# Reshaping an antibody Fv against a bacterial lysozyme inhibitor domain

The binder covered several strands, a short helical stretch and neighbouring loops of a bacterial C-type lysozyme inhibitor domain-containing protein. This surface mixed nonpolar side chains with charged ones, many of them acidic.

Target sequence: MSISMLTGMVIFASGTVAAKEAYDGKSNFICATQGVMACVDGAICSKGQARDFDMPDFMMVDFKGKVIRAFYDGDKEATSPIKYMESSGSQLILQGVENNHGWSLAVHRESGRMNVGVSGSEVSFSLFGACQVL

Starting antibody Fv: VH: QVKLVQSGAEVKKPGASVKVSCKASGYTLTKYLIAWVRQAPGQGLEWIGEIDLSSGYTNYAQKFQGRATMTADTSTSTVYMELSSLRSEDTAVYYCARRGRFLGDSFVWGQGTTVTVSS VL: DIQMTQSPSSLSASVGDRVTITCQASQDILLVLNWYQQKPGKAPKLLIYYAKTLESGVPSRFSGSGSGTDYTFTISSLQPEDIATYYCQQMNRRPYTFGGGTKVEIK

All structures and binding outcomes were computed, not measured. Residues are numbered sequentially along each chain, not by an antibody scheme. Each round was compared with the baseline, the best design up to that point.

Round 1. Carrying heavy-chain lysine 31 to histidine and light-chain asparagine 92 to tyrosine, the modelled complex appeared far less stable than the baseline. Lys31 had formed a salt bridge with target Glu98, and Asn92 had hydrogen-bonded to the backbone and side chain of target Asp52. The variant could not be placed reliably, and this round did not separate the swaps.

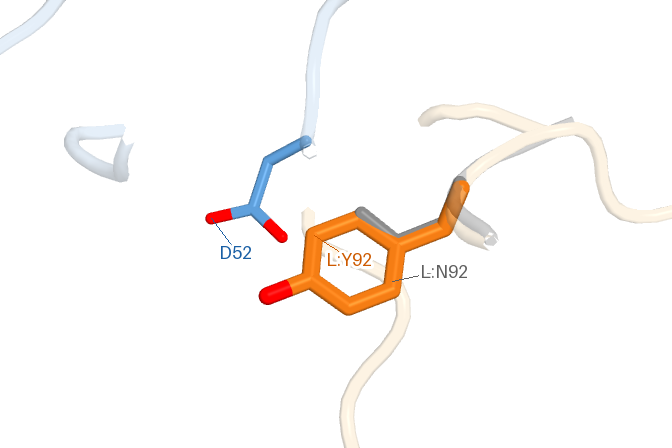
Light-chain asparagine 92 to tyrosine, overlaid on the earlier pose near target Asp52, with the old side chain gray, the new one orange and target residues blue. Each close-up shows one of several predicted models, with close polar atoms joined by dashes; the text goes by what most predictions agree on, which may be fewer bonds.

Round 2. Changing heavy-chain serine 54 to leucine and heavy-chain asparagine 59 to tryptophan seemed to hurt predicted binding greatly. Ser54 had grazed target Glu77 and Ala78, while Asn59 had hydrogen-bonded to target Lys76. No dependable pose emerged. One or both bulky replacements may have suited this polar edge poorly.

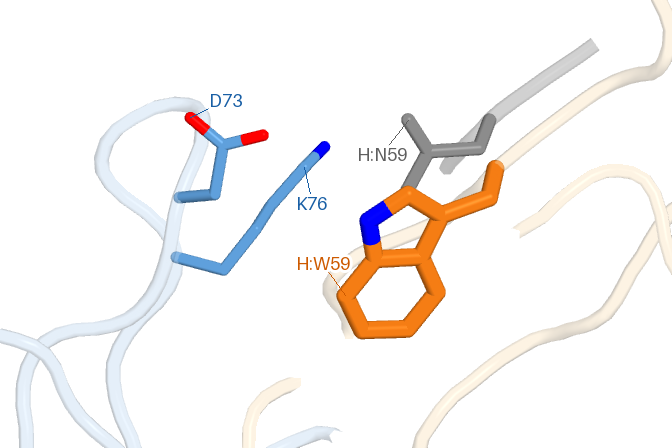
Heavy-chain asparagine 59 to tryptophan, beside target Asp73 and Lys76.

Round 3. With heavy-chain tyrosine 57 to phenylalanine and light-chain asparagine 92 to arginine in place, the binder was predicted to fall far short of the baseline. Tyr57 had rested against target Asp75 and Lys76. Losing its hydroxyl, or lengthening the side chain beside target Asp52, might have been responsible, but the model was too uncertain to tell.

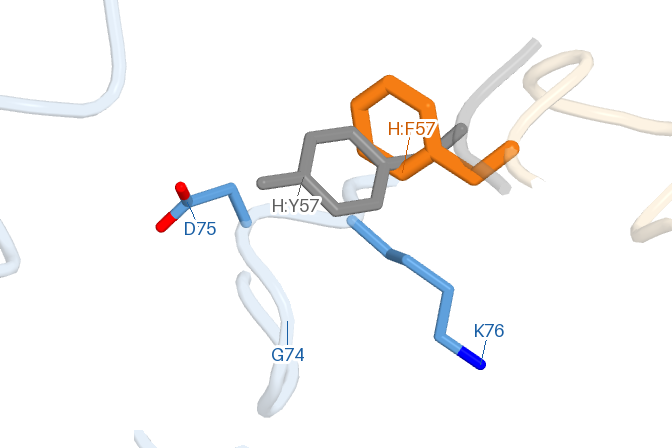
Heavy-chain tyrosine 57 to phenylalanine, near target Gly74, Asp75 and Lys76.

Round 4. Following swaps of heavy-chain tyrosine 57 to lysine and light-chain leucine 31 to phenylalanine, the binder was expected to bind about as strongly as before. Lys57 still lay against target Asp75 and Lys76. Where Leu31 had touched target Ile44, the phenylalanine reached target Ala38, Val40, Ser46 and Phe53. The swaps may have been neutral or offset each other, and neither was kept.

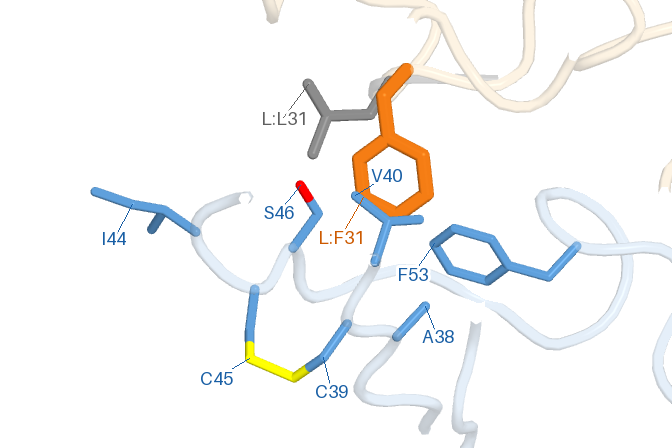
Light-chain leucine 31 to phenylalanine, among target Ala38, Val40, Ile44, Ser46 and Phe53.

Round 5. Carrying heavy-chain tyrosine 57 to asparagine, the computed complex looked far less stable than the baseline. Its geometry was uncertain. Tyrosine and lysine had both reached target Asp75 and Lys76, suggesting that asparagine offered too little length or packing surface.

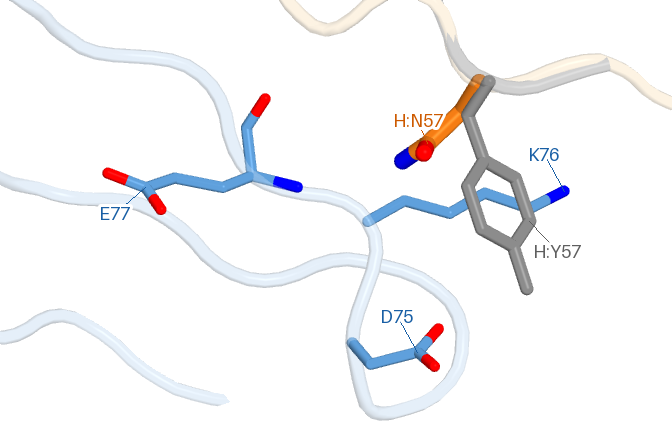
Heavy-chain tyrosine 57 to asparagine, overlaid on the earlier pose by target Asp75, Lys76 and Glu77.

Round 6. The swap of light-chain leucine 31 to alanine seemed to weaken predicted binding severely. No trustworthy pose remained. A methyl group was probably too small to replace leucine against target Ile44.

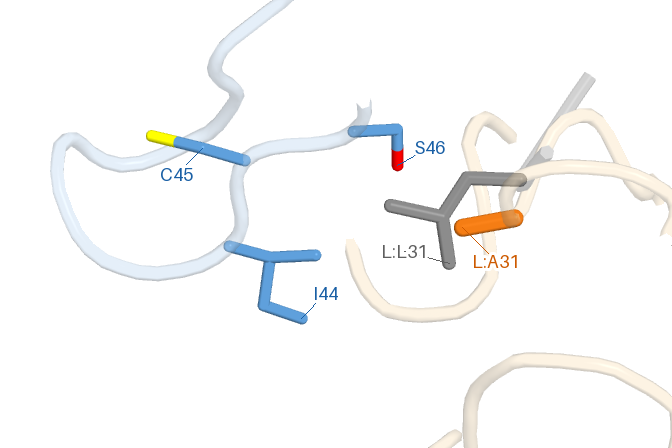
Light-chain leucine 31 to alanine, beside target Ile44, Cys45 and Ser46.

Round 7. With light-chain leucine 31 to proline in place, the modelled binder badly underperformed the baseline. Its contacts could not be assigned. Proline may have both lost leucine's reach toward target Ile44 and distorted the first light-chain binding loop.

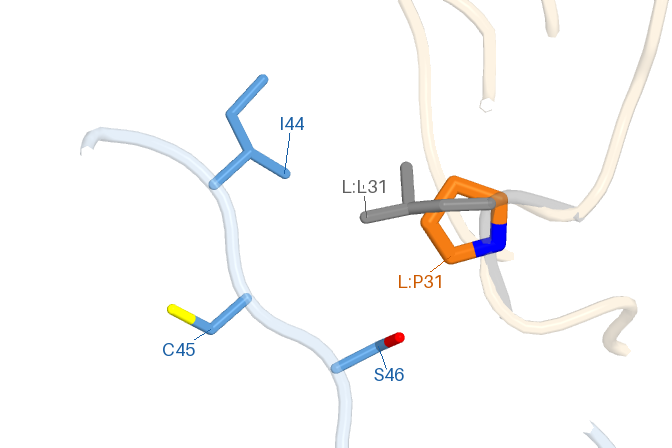
Light-chain leucine 31 to proline, overlaid on the earlier pose by target Ile44, Cys45 and Ser46.

Round 8. Following the swap of light-chain lysine 52 to tyrosine, the binder was predicted to bind far more strongly. Lysine had touched target Ile44 and formed a salt bridge with target Asp41. Tyrosine lay against target Val40 and Ile44, and light-chain Leu31 gained contact with target Cys45. Covering this nonpolar patch was apparently worth more than the charge pair. This design became the baseline.

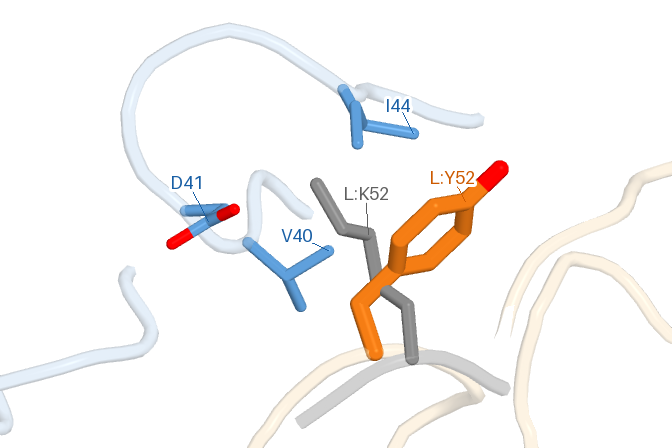
Light-chain lysine 52 to tyrosine, near target Val40, Asp41 and Ile44.

Round 9. Carrying light-chain tyrosine 52 to arginine, the modelled complex appeared less stable than the baseline. Arginine retained target Ile44 but lost target Val40, and light-chain Leu31 lost target Cys45. Both positive residues had now fared worse than tyrosine, suggesting that ring packing mattered more than charge here.

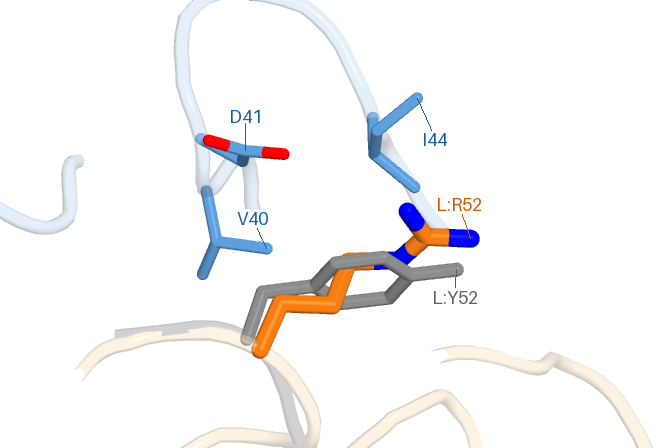
Light-chain tyrosine 52 to arginine, near target Val40, Asp41 and Ile44.

Round 10. Changing light-chain leucine 31 to arginine seemed to do great harm to computed binding. Leucine had lain along target Ile44, Cys45 and Ser46, whereas the variant had no reliable placement. A long, charged side chain probably suited this largely nonpolar site poorly.

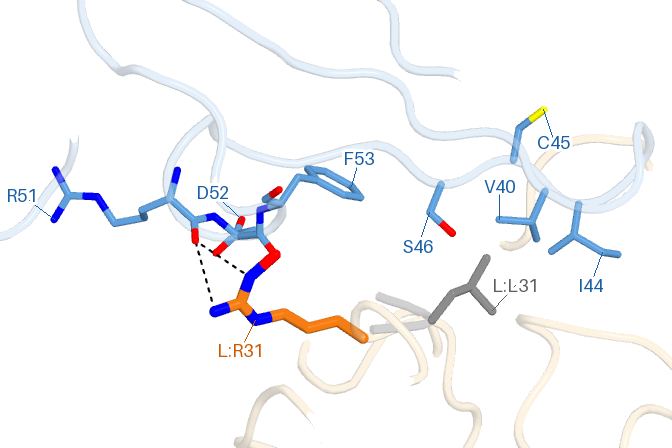
Light-chain leucine 31 to arginine, among target Val40, Ile44, Ser46, Asp52 and Phe53.

Round 11. With light-chain asparagine 92 to tyrosine in place, the binder was predicted to trail the baseline by a wide margin. As in round 1, the pose was unresolved, but here this swap sufficed alone. The ring may have crowded target Asp52 and disrupted the hydrogen bonds that asparagine had made to it.

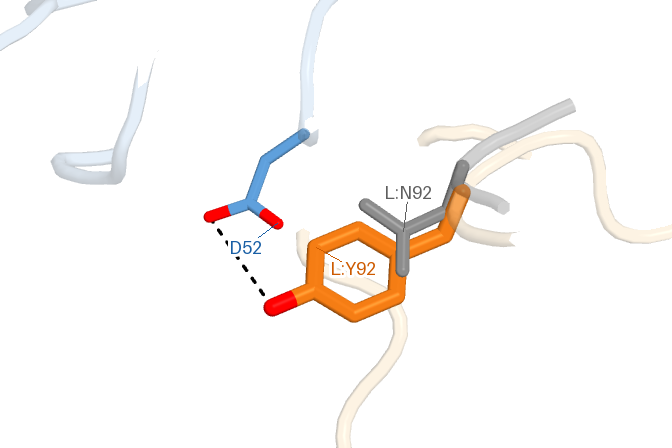
Light-chain asparagine 92 to tyrosine, beside target Asp52.

Round 12. Following the swap of heavy-chain arginine 101 to tyrosine, the binder was expected to bind more weakly. Arginine had leaned on target Tyr72 and formed a salt bridge with target Asp54. Tyrosine only brushed these and nearby residues, so it apparently surrendered the charge pair without adding useful packing.

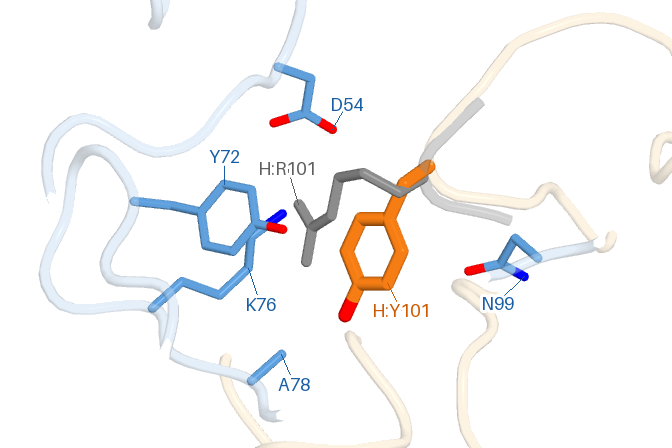
Heavy-chain arginine 101 to tyrosine, among target Asp54, Tyr72, Lys76, Ala78 and Asn99.

Round 13. Carrying light-chain leucine 30 to tyrosine and light-chain asparagine 92 to serine, the computed complex appeared more stable than the baseline. Tyr30 kept contact with target Asp52 and Phe53 and exchanged target Ser46 for Lys47 and Gly48. Ser92 kept the hydrogen bond to the backbone of target Asp52, though not to its side chain. Elsewhere, heavy-chain Phe102 replaced heavy-chain Lys31 as a backbone hydrogen-bond partner of target Asn99, and heavy-chain Arg101 lost its salt bridge to target Asp54, so that bridge was evidently dispensable here. Neither swap could be credited alone, and both entered the baseline.

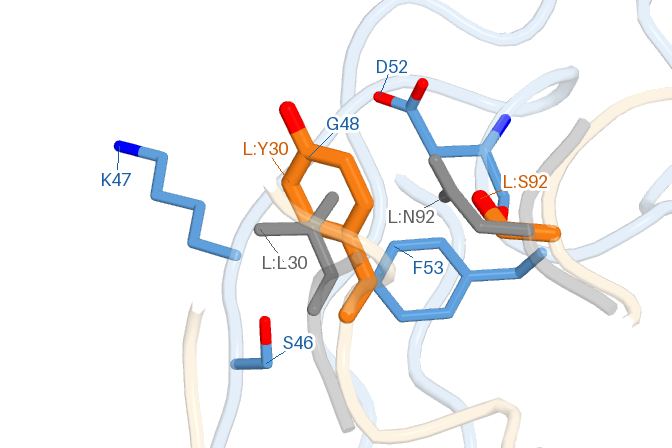
Light-chain leucine 30 to tyrosine and asparagine 92 to serine, near target Ser46, Lys47, Gly48, Asp52 and Phe53.

Round 14. Changing light-chain tyrosine 30 to phenylalanine and light-chain tyrosine 96 to phenylalanine seemed to make little difference to predicted binding. Phe30 reproduced the tyrosine's contacts, suggesting that the ring mattered more than its hydroxyl. Tyr96 had only skimmed target Asp54, and Phe96 made no lasting contact. Neither swap was retained.

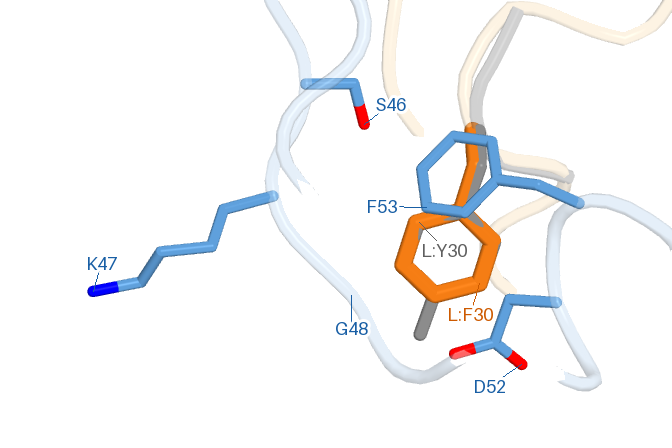
Light-chain tyrosine 30 to phenylalanine, near target Lys47, Gly48, Asp52 and Phe53.

Round 15. With light-chain tyrosine 50 to glutamine in place, the modelled binder performed far below the baseline. Tyrosine had covered target Val40, Val123 and Phe125, of which glutamine reached only Val40. The binder shifted, and light-chain Tyr52 lost a contact with target Asp41. The ring had probably anchored the light chain on this hydrophobic cluster.

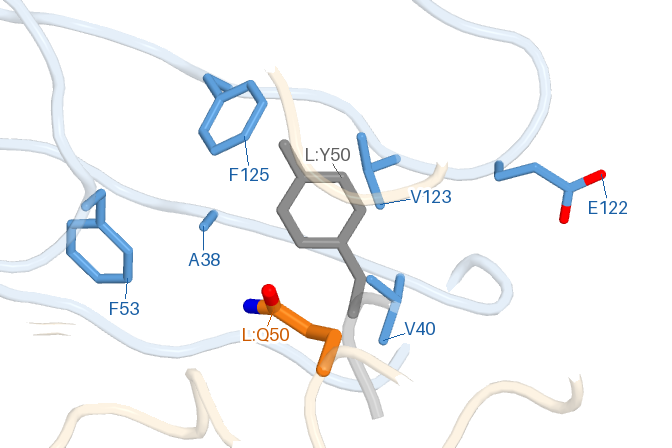
Light-chain tyrosine 50 to glutamine, among target Val40, Phe53, Val123 and Phe125.

Round 16. Following the swap of light-chain threonine 53 to alanine, the binder was predicted to bind about as strongly as before. Both residues touched target Glu122, so the hydroxyl apparently contributed little. The baseline kept threonine.

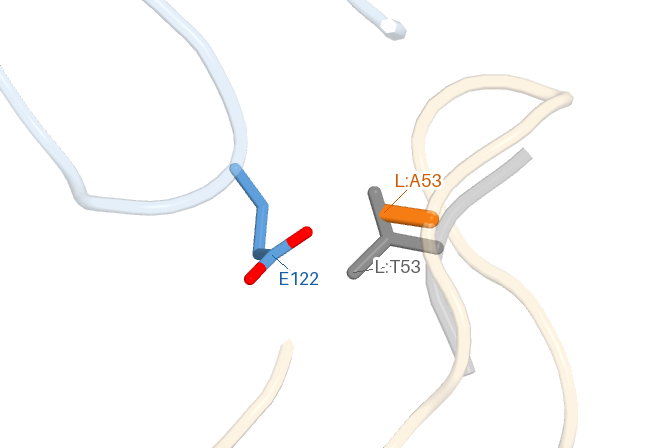
Light-chain threonine 53 to alanine, beside target Glu122.

Round 17. Carrying light-chain tyrosine 50 to aspartate and light-chain arginine 93 to tyrosine, the computed complex looked far less stable than the baseline. No credible pose was found. Aspartate replaced the ring facing target Val40, Val123 and Phe125 with a charge, while losing Arg93 removed a salt bridge to target Asp52. Round 15 made the first swap a likely contributor without excluding the second.

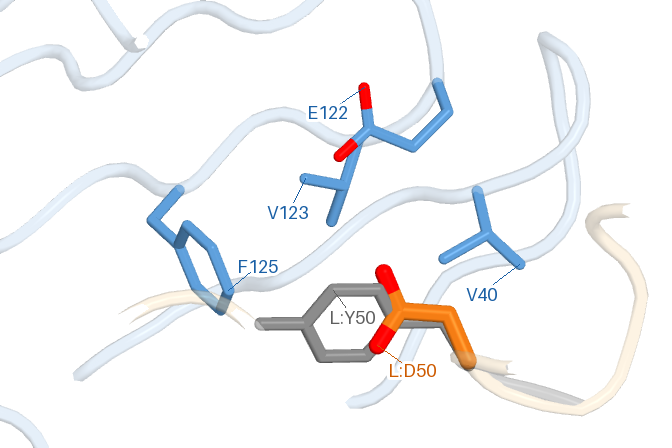
Light-chain tyrosine 50 to aspartate, overlaid on the earlier pose by target Val40, Glu122, Val123 and Phe125.

The best design came from round 13 and carried three light-chain swaps: leucine 30 to tyrosine, lysine 52 to tyrosine and asparagine 92 to serine. Its interface was modelled with confidence, and its predicted binding was far better than that of the starting Fv.

Final sequence: VH: QVKLVQSGAEVKKPGASVKVSCKASGYTLTKYLIAWVRQAPGQGLEWIGEIDLSSGYTNYAQKFQGRATMTADTSTSTVYMELSSLRSEDTAVYYCARRGRFLGDSFVWGQGTTVTVSS VL: DIQMTQSPSSLSASVGDRVTITCQASQDIYLVLNWYQQKPGKAPKLLIYYAYTLESGVPSRFSGSGSGTDYTFTISSLQPEDIATYYCQQMSRRPYTFGGGTKVEIK

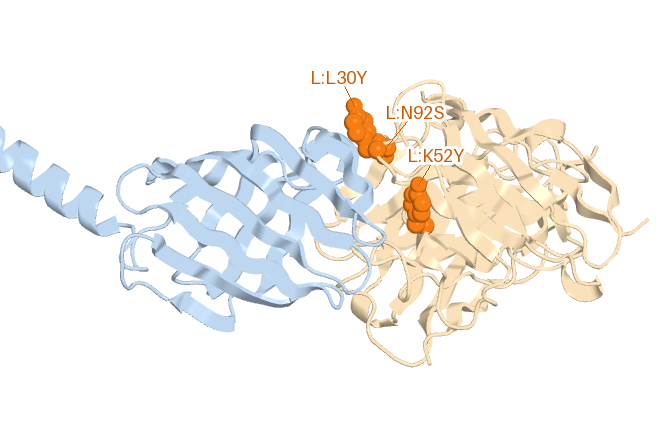
The whole final complex, with the target pale blue, the binder pale orange and side chains that differ from the start as orange spheres.

For this target, the predictions favored aromatic rings at light-chain positions 50 and 52, covering target Val40, Ile44, Val123 and Phe125. They also favored a sizeable hydrophobic residue at light-chain position 31. A ring at light-chain position 30 helped when paired with a small hydrogen-bonding residue at position 92, facing target Asp52.

On the heavy chain, the predictions favored arginine over tyrosine at position 101, and a side chain at position 57 long enough to lie against target Lys76. Heavy-chain Phe102, never varied, sat among target Met55, His101, Val118 and Phe125. Salt bridges joined heavy-chain Lys31 to target Glu98, light-chain Arg93 to target Asp52, and both heavy-chain Arg99 and light-chain Arg94 to target Asp54, although none was tested alone.

The predictions argued against asparagine at heavy-chain position 57. On the light chain, they disfavored alanine, proline or arginine at position 31, loss of the ring at 50, positive residues at 52 and bulk at 92.